The target is a bacterial 2-iminobutanoate/2-iminopropanoate deaminase.

Target sequence: MTSPQRVTHDPDWYEPYRISLAIKANGLIFVSGQAGIDERGRTVAPDFETQAHRAFQNVRTVLGGSLADVVKVTIMVTDMSHLDRIVELRSEYFAPPYPADTLVQVAGLAQPDWLIEIDAIAVDPHFGGASV

Starting minibinder sequence: MKKKKKSKKKKKSPKQKKKEKEFKKLYKNFKKSSIAMAKYILELAEESGNGDDGSKEELIIAIETFMEVQRYYKRKFAKYLAELNS

Every structure and binding outcome here is a prediction from a computed model, not a measurement.

## Variant 1: E68Q

Problem: Binder E68, in helix 2, rests against the target's H53 and lies near the similarly charged target residue E92. What's the likely effect of E68Q?

Solution: Likely a large loss in binding. The model cannot place this variant reliably, so its contacts offer no explanation. Removing a possible charge repulsion is apparently not enough here.

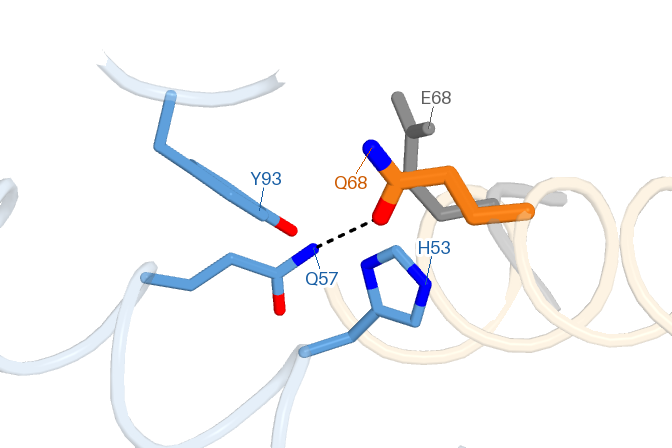
E68Q beside target H53, Q57 and Y93, with the old side chain in gray, the new one in orange and target residues in blue. Throughout, dashed lines are the polar contacts of just the one model drawn; the text follows the consensus of the predictions, so the two can differ.

## Variant 2: A62L

Problem: Binder A62, in helix 2, only grazes the target's R54. Is A62L predicted to be deleterious to binding?

Solution: Yes, deleterious. Leucine reaches target V44, and binder Y40 picks up a contact with target R42. These additions don't explain the loss, though the larger side chain may disturb how the helix sits.

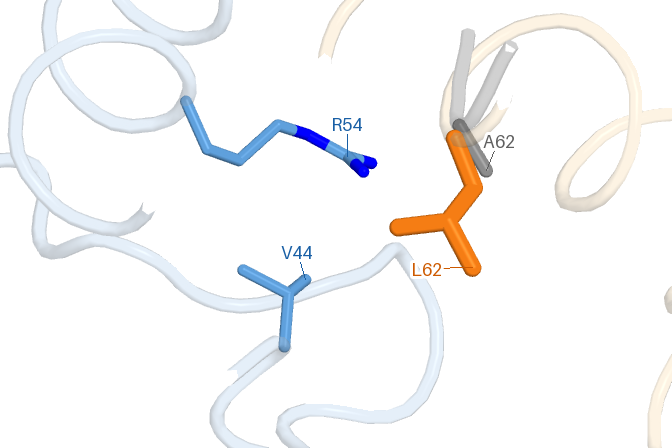
A62L with target V44 and R54.

## Variant 3: Y72M

Problem: Binder Y72, in helix 2, lies against the target's E49 and R85. Is the Y72M variant predicted to be the better binder?

Solution: No, it is predicted to be far worse, with no trustworthy binding arrangement. Flexible methionine may be a poor substitute for a broad, flat ring against these long charged side chains.

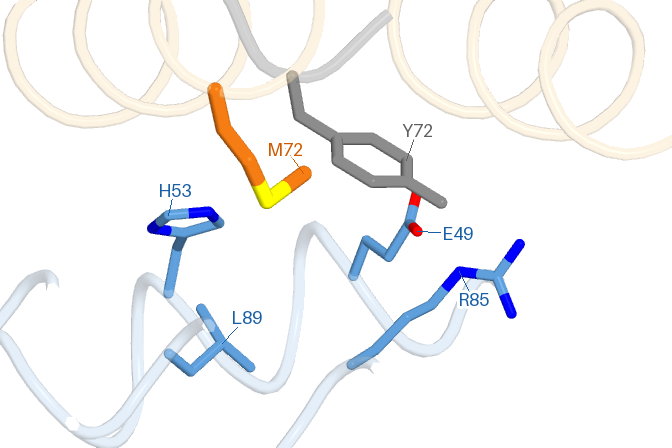
Y72M with target E49, H53, R85 and L89.

## Variant 4: Y72L

Problem: Y72L puts a branched hydrophobe in place of the tyrosine that meets target E49 and R85. Is this variant expected to bind more tightly than the baseline?

Solution: No; predicted binding is much weaker, and the docking is uncertain. Leucine is shorter and lacks both ring and hydroxyl, which suggests that hydrophobicity alone does not satisfy this site.

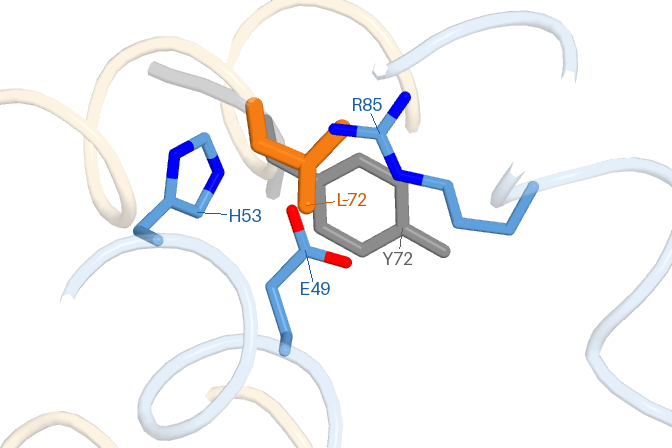
Y72L, overlaid on the baseline's pose, with target E49, H53 and R85.

## Variant 5: Y72N

Problem: Y72N offers target E49 and R85 a small polar amide in place of the tyrosine. What does it do to the modeled strength of the complex?

Solution: It weakens it sharply, again leaving no dependable placement. With both polar and nonpolar substitutes faring badly, tyrosine's size and aromatic shape probably matter.

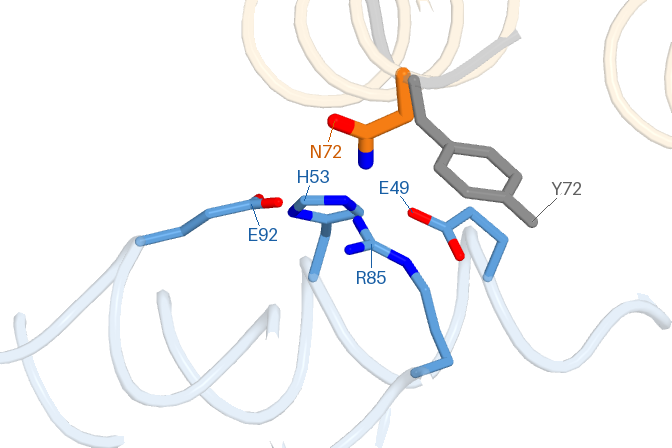
Y72N, overlaid on the baseline's pose, with target E49, H53, R85 and E92.

## Variant 6: E57Q

Problem: Binder E57, in helix 2, sits close to another acid, the target's E39. What's the likely effect of E57Q?

Solution: Likely no real change. Glutamine removes the like-charge pairing and hydrogen bonds to target E39, but water may compete for such a bond and leave little net benefit. The baseline keeps E57.

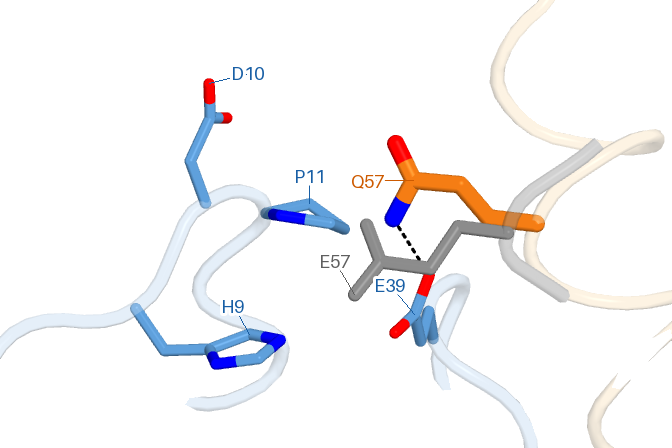
E57Q with target H9, D10, P11 and E39.

## Variant 7: E58L

Problem: Binder E58, in helix 2, forms a salt bridge with target R54, hydrogen bonds to the backbone of target E39 and touches target D38, although both acids share its charge. Is E58L predicted to be deleterious?

Solution: Yes, severely, and the model finds no convincing way to dock it. Leucine can make neither the salt bridge nor the hydrogen bond, which probably outweigh any repulsion from the nearby acids.

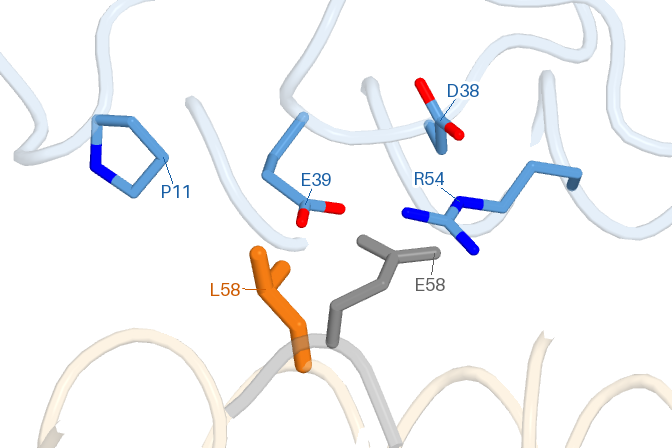
E58L with target P11, D38, E39 and R54.

## Variant 8: S33T

Problem: Binder S33, in helix 1, nestles against target D47 and hydrogen bonds to both it and target T50. Is S33T predicted to make a better binder?

Solution: No, it is predicted to be worse, and its position on the target is uncertain. Threonine retains a hydroxyl, but its extra methyl may crowd the site or turn that hydroxyl away.

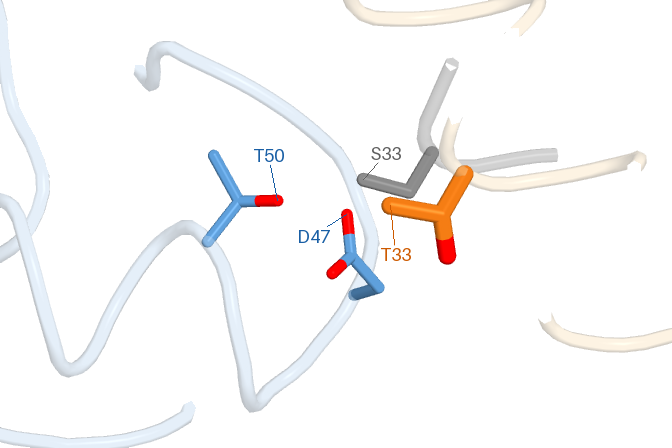
S33T with target D47 and T50.

## Variant 9: L44D

Problem: Binder L44, in helix 1, has no consistent contact with the target. Is the L44D variant expected to bind more tightly than the baseline?

Solution: No; predicted binding is far weaker, with no reliable docked structure. Lost target contacts cannot explain this. Leucine may help hold the binder's helices together, whereas aspartate is costly to bury and unfavorable within a helix.

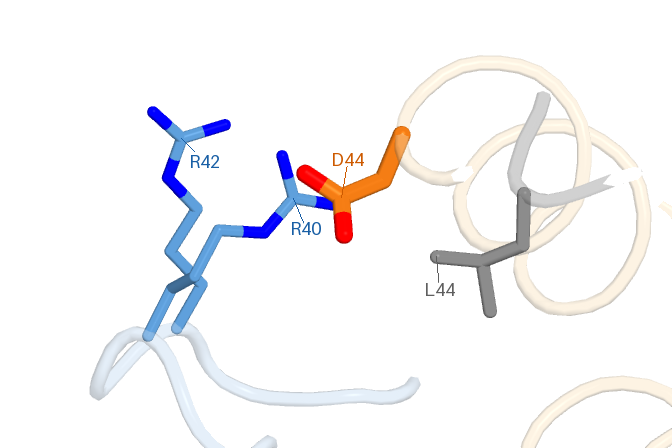
L44D, overlaid on the baseline's pose, with target R40 and R42.

## Variant 10: E68L

Problem: Binder E68 touches target H53, with its charge near target E92. What does E68L do to the modeled strength of the complex?

Solution: It strengthens it greatly, and this variant becomes the baseline. Leucine keeps the H53 contact without the like-charge pairing. Since glutamine also removed the charge and fared badly, the benefit probably comes from laying a hydrophobic surface against the histidine ring.

The wider interface shifts too. Binder N29 now touches target D47, binder Y73 hydrogen bonds to that same aspartate, and binder E58 leans on target E39. Meanwhile, binder S33 loses its bond to D47, and binder A36 and M37 lose contact with target P46 and A45, respectively.

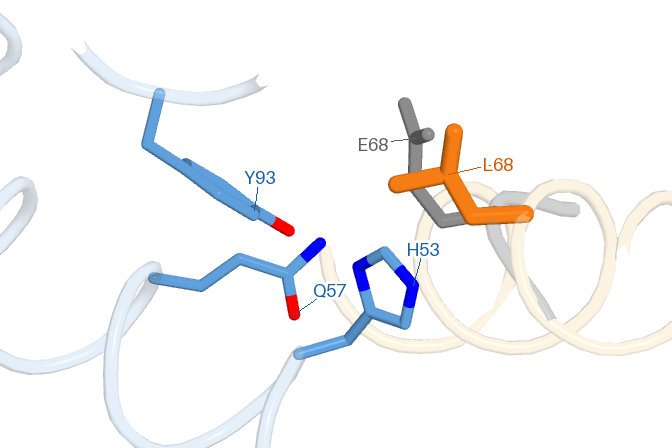
E68L with target H53, Q57 and Y93.

## Variant 11: K2A

Problem: Binder K2 sits in the N-terminal loop and makes no lasting target contact. What's the likely effect of K2A on the E68L baseline?

Solution: Likely no real change. Alanine doesn't engage the target either, so this charge seems too remote to matter. The replacement is not kept.

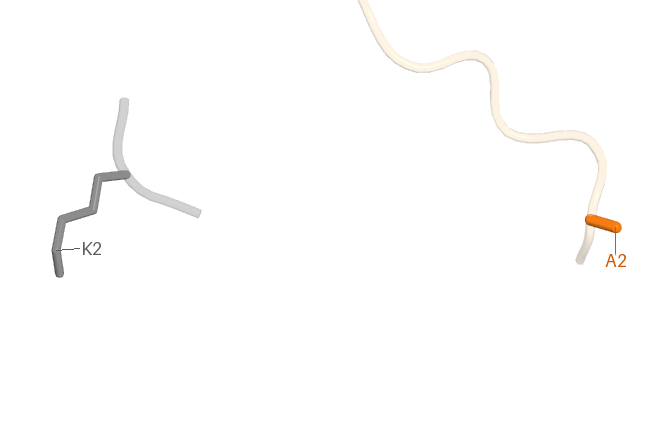
K2A, with the old binder overlaid on the new pose and no target residue near enough to show.

## Variant 12: E57R

Problem: In the current baseline, binder E57 just brushes the target's H9. Is reversing its charge with E57R predicted to be deleterious?

Solution: Yes, deleterious, even though arginine forms a salt bridge with target E39 and a hydrogen bond to the backbone of target D10. Binder S33 and A36 regain contact with target D47 and P46, but binder N29, M37 and E58 let go of target D47, V44 and E39, respectively. The long side chain may win its local bonds at the expense of the overall fit.

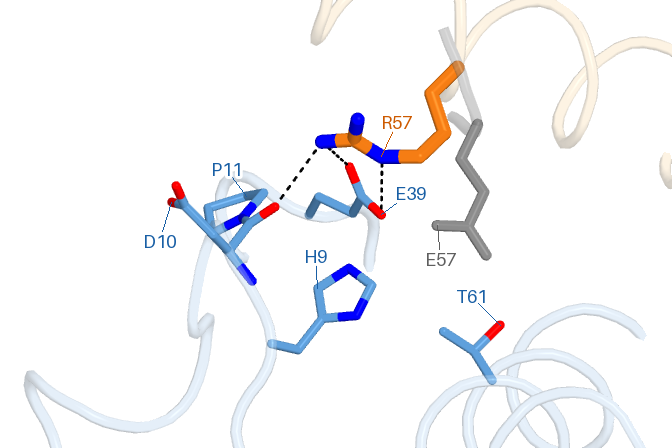
E57R with target H9, D10, P11, E39 and T61.

## Variant 13: N29D

Problem: Binder N29, in helix 1, rests against the target's D47. Is the N29D variant predicted to be the better binder?

Solution: No, it is predicted to be worse. The new aspartate holds no stable target contact, plausibly because D47 repels it. Binder S33 bonds to D47 again and binder Y40 hydrogen bonds to target D38, but these apparently don't compensate.

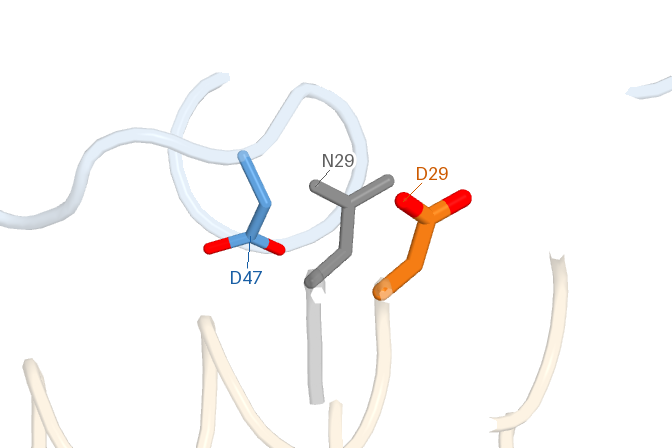
N29D with target D47.

## Variant 14: V69S

Problem: Binder V69, in helix 2, fits against target E49, T50 and H53. Is the V69S variant expected to bind more tightly than the baseline?

Solution: Yes, it is predicted to bind more tightly, and the baseline now carries both E68L and V69S. Serine gives up E49 and H53 but stays against T50 and hydrogen bonds to it.

Elsewhere, binder M37 regains target A45, binder Y40 hydrogen bonds to target D38, and the backbone of binder I61 bonds to target Q57. A small hydroxyl-bearing side chain probably suits the threonine and may let the helices settle more snugly.

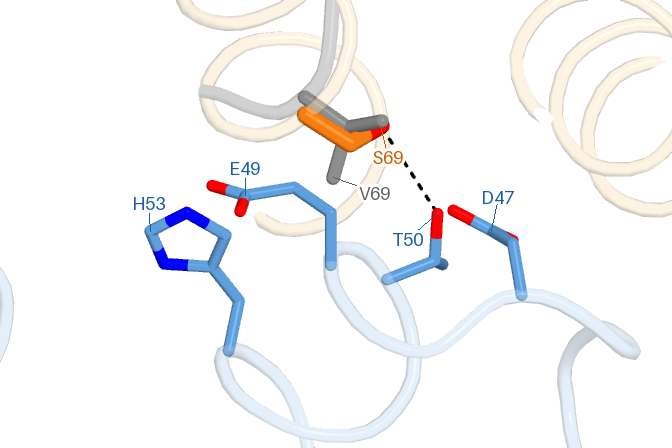
V69S with target D47, E49, T50 and H53.

## Variant 15: L68R

Problem: Binder L68 lies against the target's H53. What does L68R do to the modeled strength of the complex?

Solution: It weakens it drastically, and the model can no longer position the binder with confidence. A positive charge might seem a match for nearby target E92, but the results with glutamate, glutamine and arginine together suggest that this spot prefers a compact nonpolar side chain.

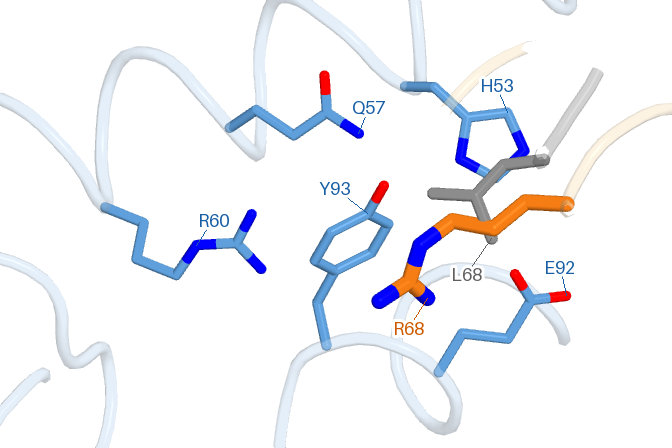
L68R with target H53, Q57, R60, E92 and Y93.

## Variant 16: R75Q

Problem: Binder R75, in helix 2, forms a salt bridge with target E88 while sitting near the positively charged target R85. What's the likely effect of R75Q?

Solution: Likely no real change. Glutamine makes no persistent target contact, so the lost attraction and the relieved repulsion may roughly cancel. The baseline keeps R75.

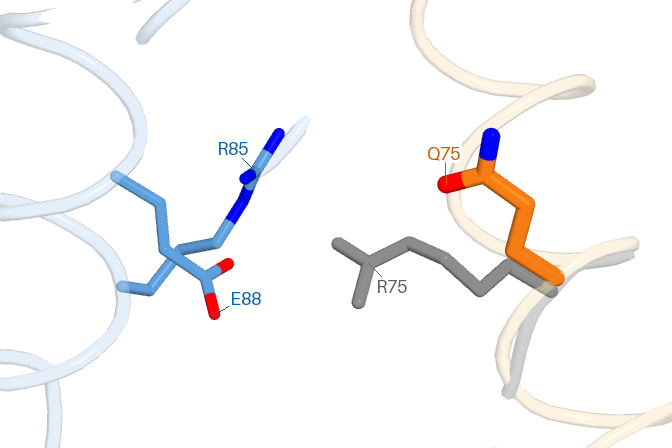
R75Q with target R85 and E88.

## Variant 17: Y73M

Problem: Binder Y73, in helix 2, hydrogen bonds to target D47 and presses against target E49. Is Y73M predicted to be deleterious?

Solution: Yes, strongly. Methionine touches both residues but cannot supply the hydrogen bond. Binder S33 bonds to D47 instead, while binder N29 loses its contact there, and the bonds from binder Y40 and I61 to target D38 and Q57 disappear. The tyrosine's ring and hydroxyl may help anchor the whole arrangement.

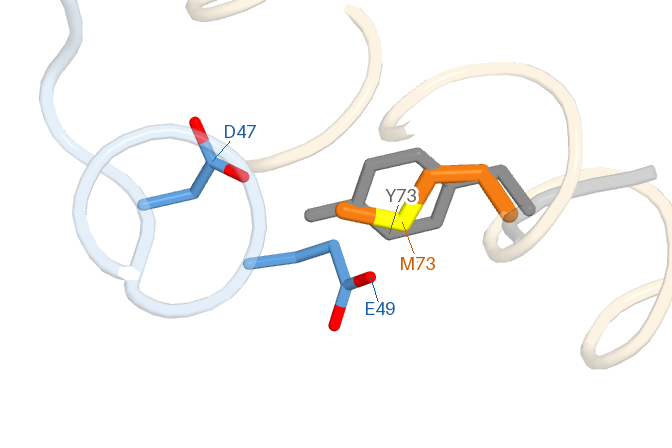
Y73M with target D47 and E49.

## Variant 18: S13G

Problem: Binder S13 lies in a loop, with no regular target contact. Is the S13G variant predicted to be the better binder?

Solution: No, it is predicted to be comparable. Glycine also stays clear of the target, and extra flexibility here seems to matter little. The baseline keeps S13.

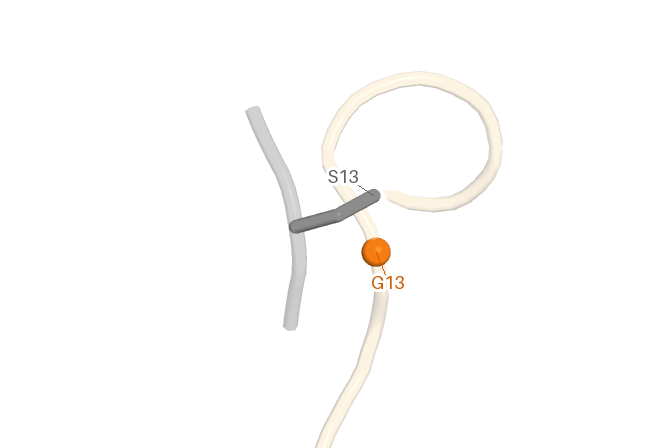
S13G, with no target residue near enough to show.

## Variant 19: E20K

Problem: Binder E20, in helix 1, has no sustained contact with the target. Is the E20K variant expected to bind more tightly than the baseline?

Solution: No, predicted binding is essentially unchanged. Lysine finds no target partner either, probably because it sits too far from the interface. The replacement is not kept.

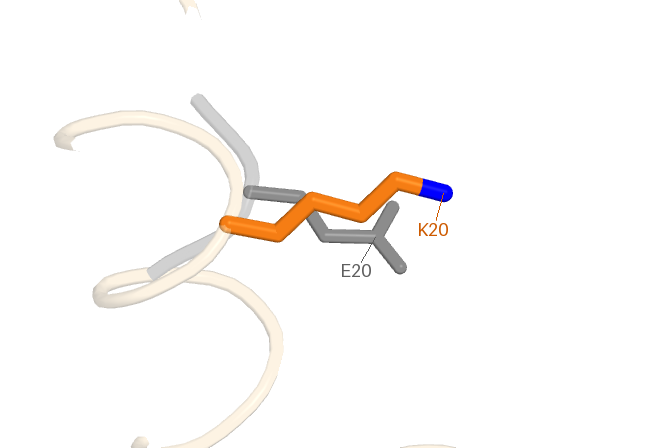
E20K, with no target residue near enough to show.

## What this target wants

The best design carries E68L and V69S. It is predicted to bind far better than the starting minibinder, with a confidently modeled interface.

Final sequence: MKKKKKSKKKKKSPKQKKKEKEFKKLYKNFKKSSIAMAKYILELAEESGNGDDGSKEELIIAIETFMLSQRYYKRKFAKYLAELNS

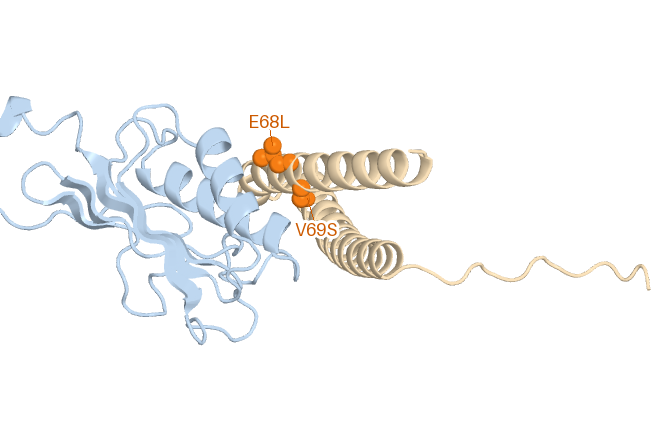
The final complex, with the target in pale blue, the binder in pale orange and the side chains that differ from the start as orange spheres.

The predictions favor a specific cluster on the binder's helix 2: hydrophobic L68 against target H53, small polar S69 bonded to target T50, aromatic Y72 against target E49 and R85, and Y73 offering its hydroxyl to target D47. Earlier in that helix, they favor acidic E58 paired with target R54 and a small residue at 62. On helix 1, they favor neutral N29 beside target D47, an unbranched serine at 33 bonded to target T50, and leucine over aspartate at 44.

Other binder residues fill out the modeled interface but were never replaced. K32, A36 and M37 cover target V44 to P46, and Y40 bonds to target D38. I61 and T65 lie against target R54 and bond to target Q57, while E47 and E64 form salt bridges with target R40 and R60, respectively.

The predictions argue against charged or amide side chains at binder position 68, giving up either tyrosine at 72 or 73, added bulk at 33 or 62, an acid at 29 and arginine at 57. Glutamine at 57 or 75 makes little predicted difference, as do the replacements tried at 2, 13 and 20. Throughout, a new local contact is a weaker guide to the predicted outcome than how well the binder fits as a whole.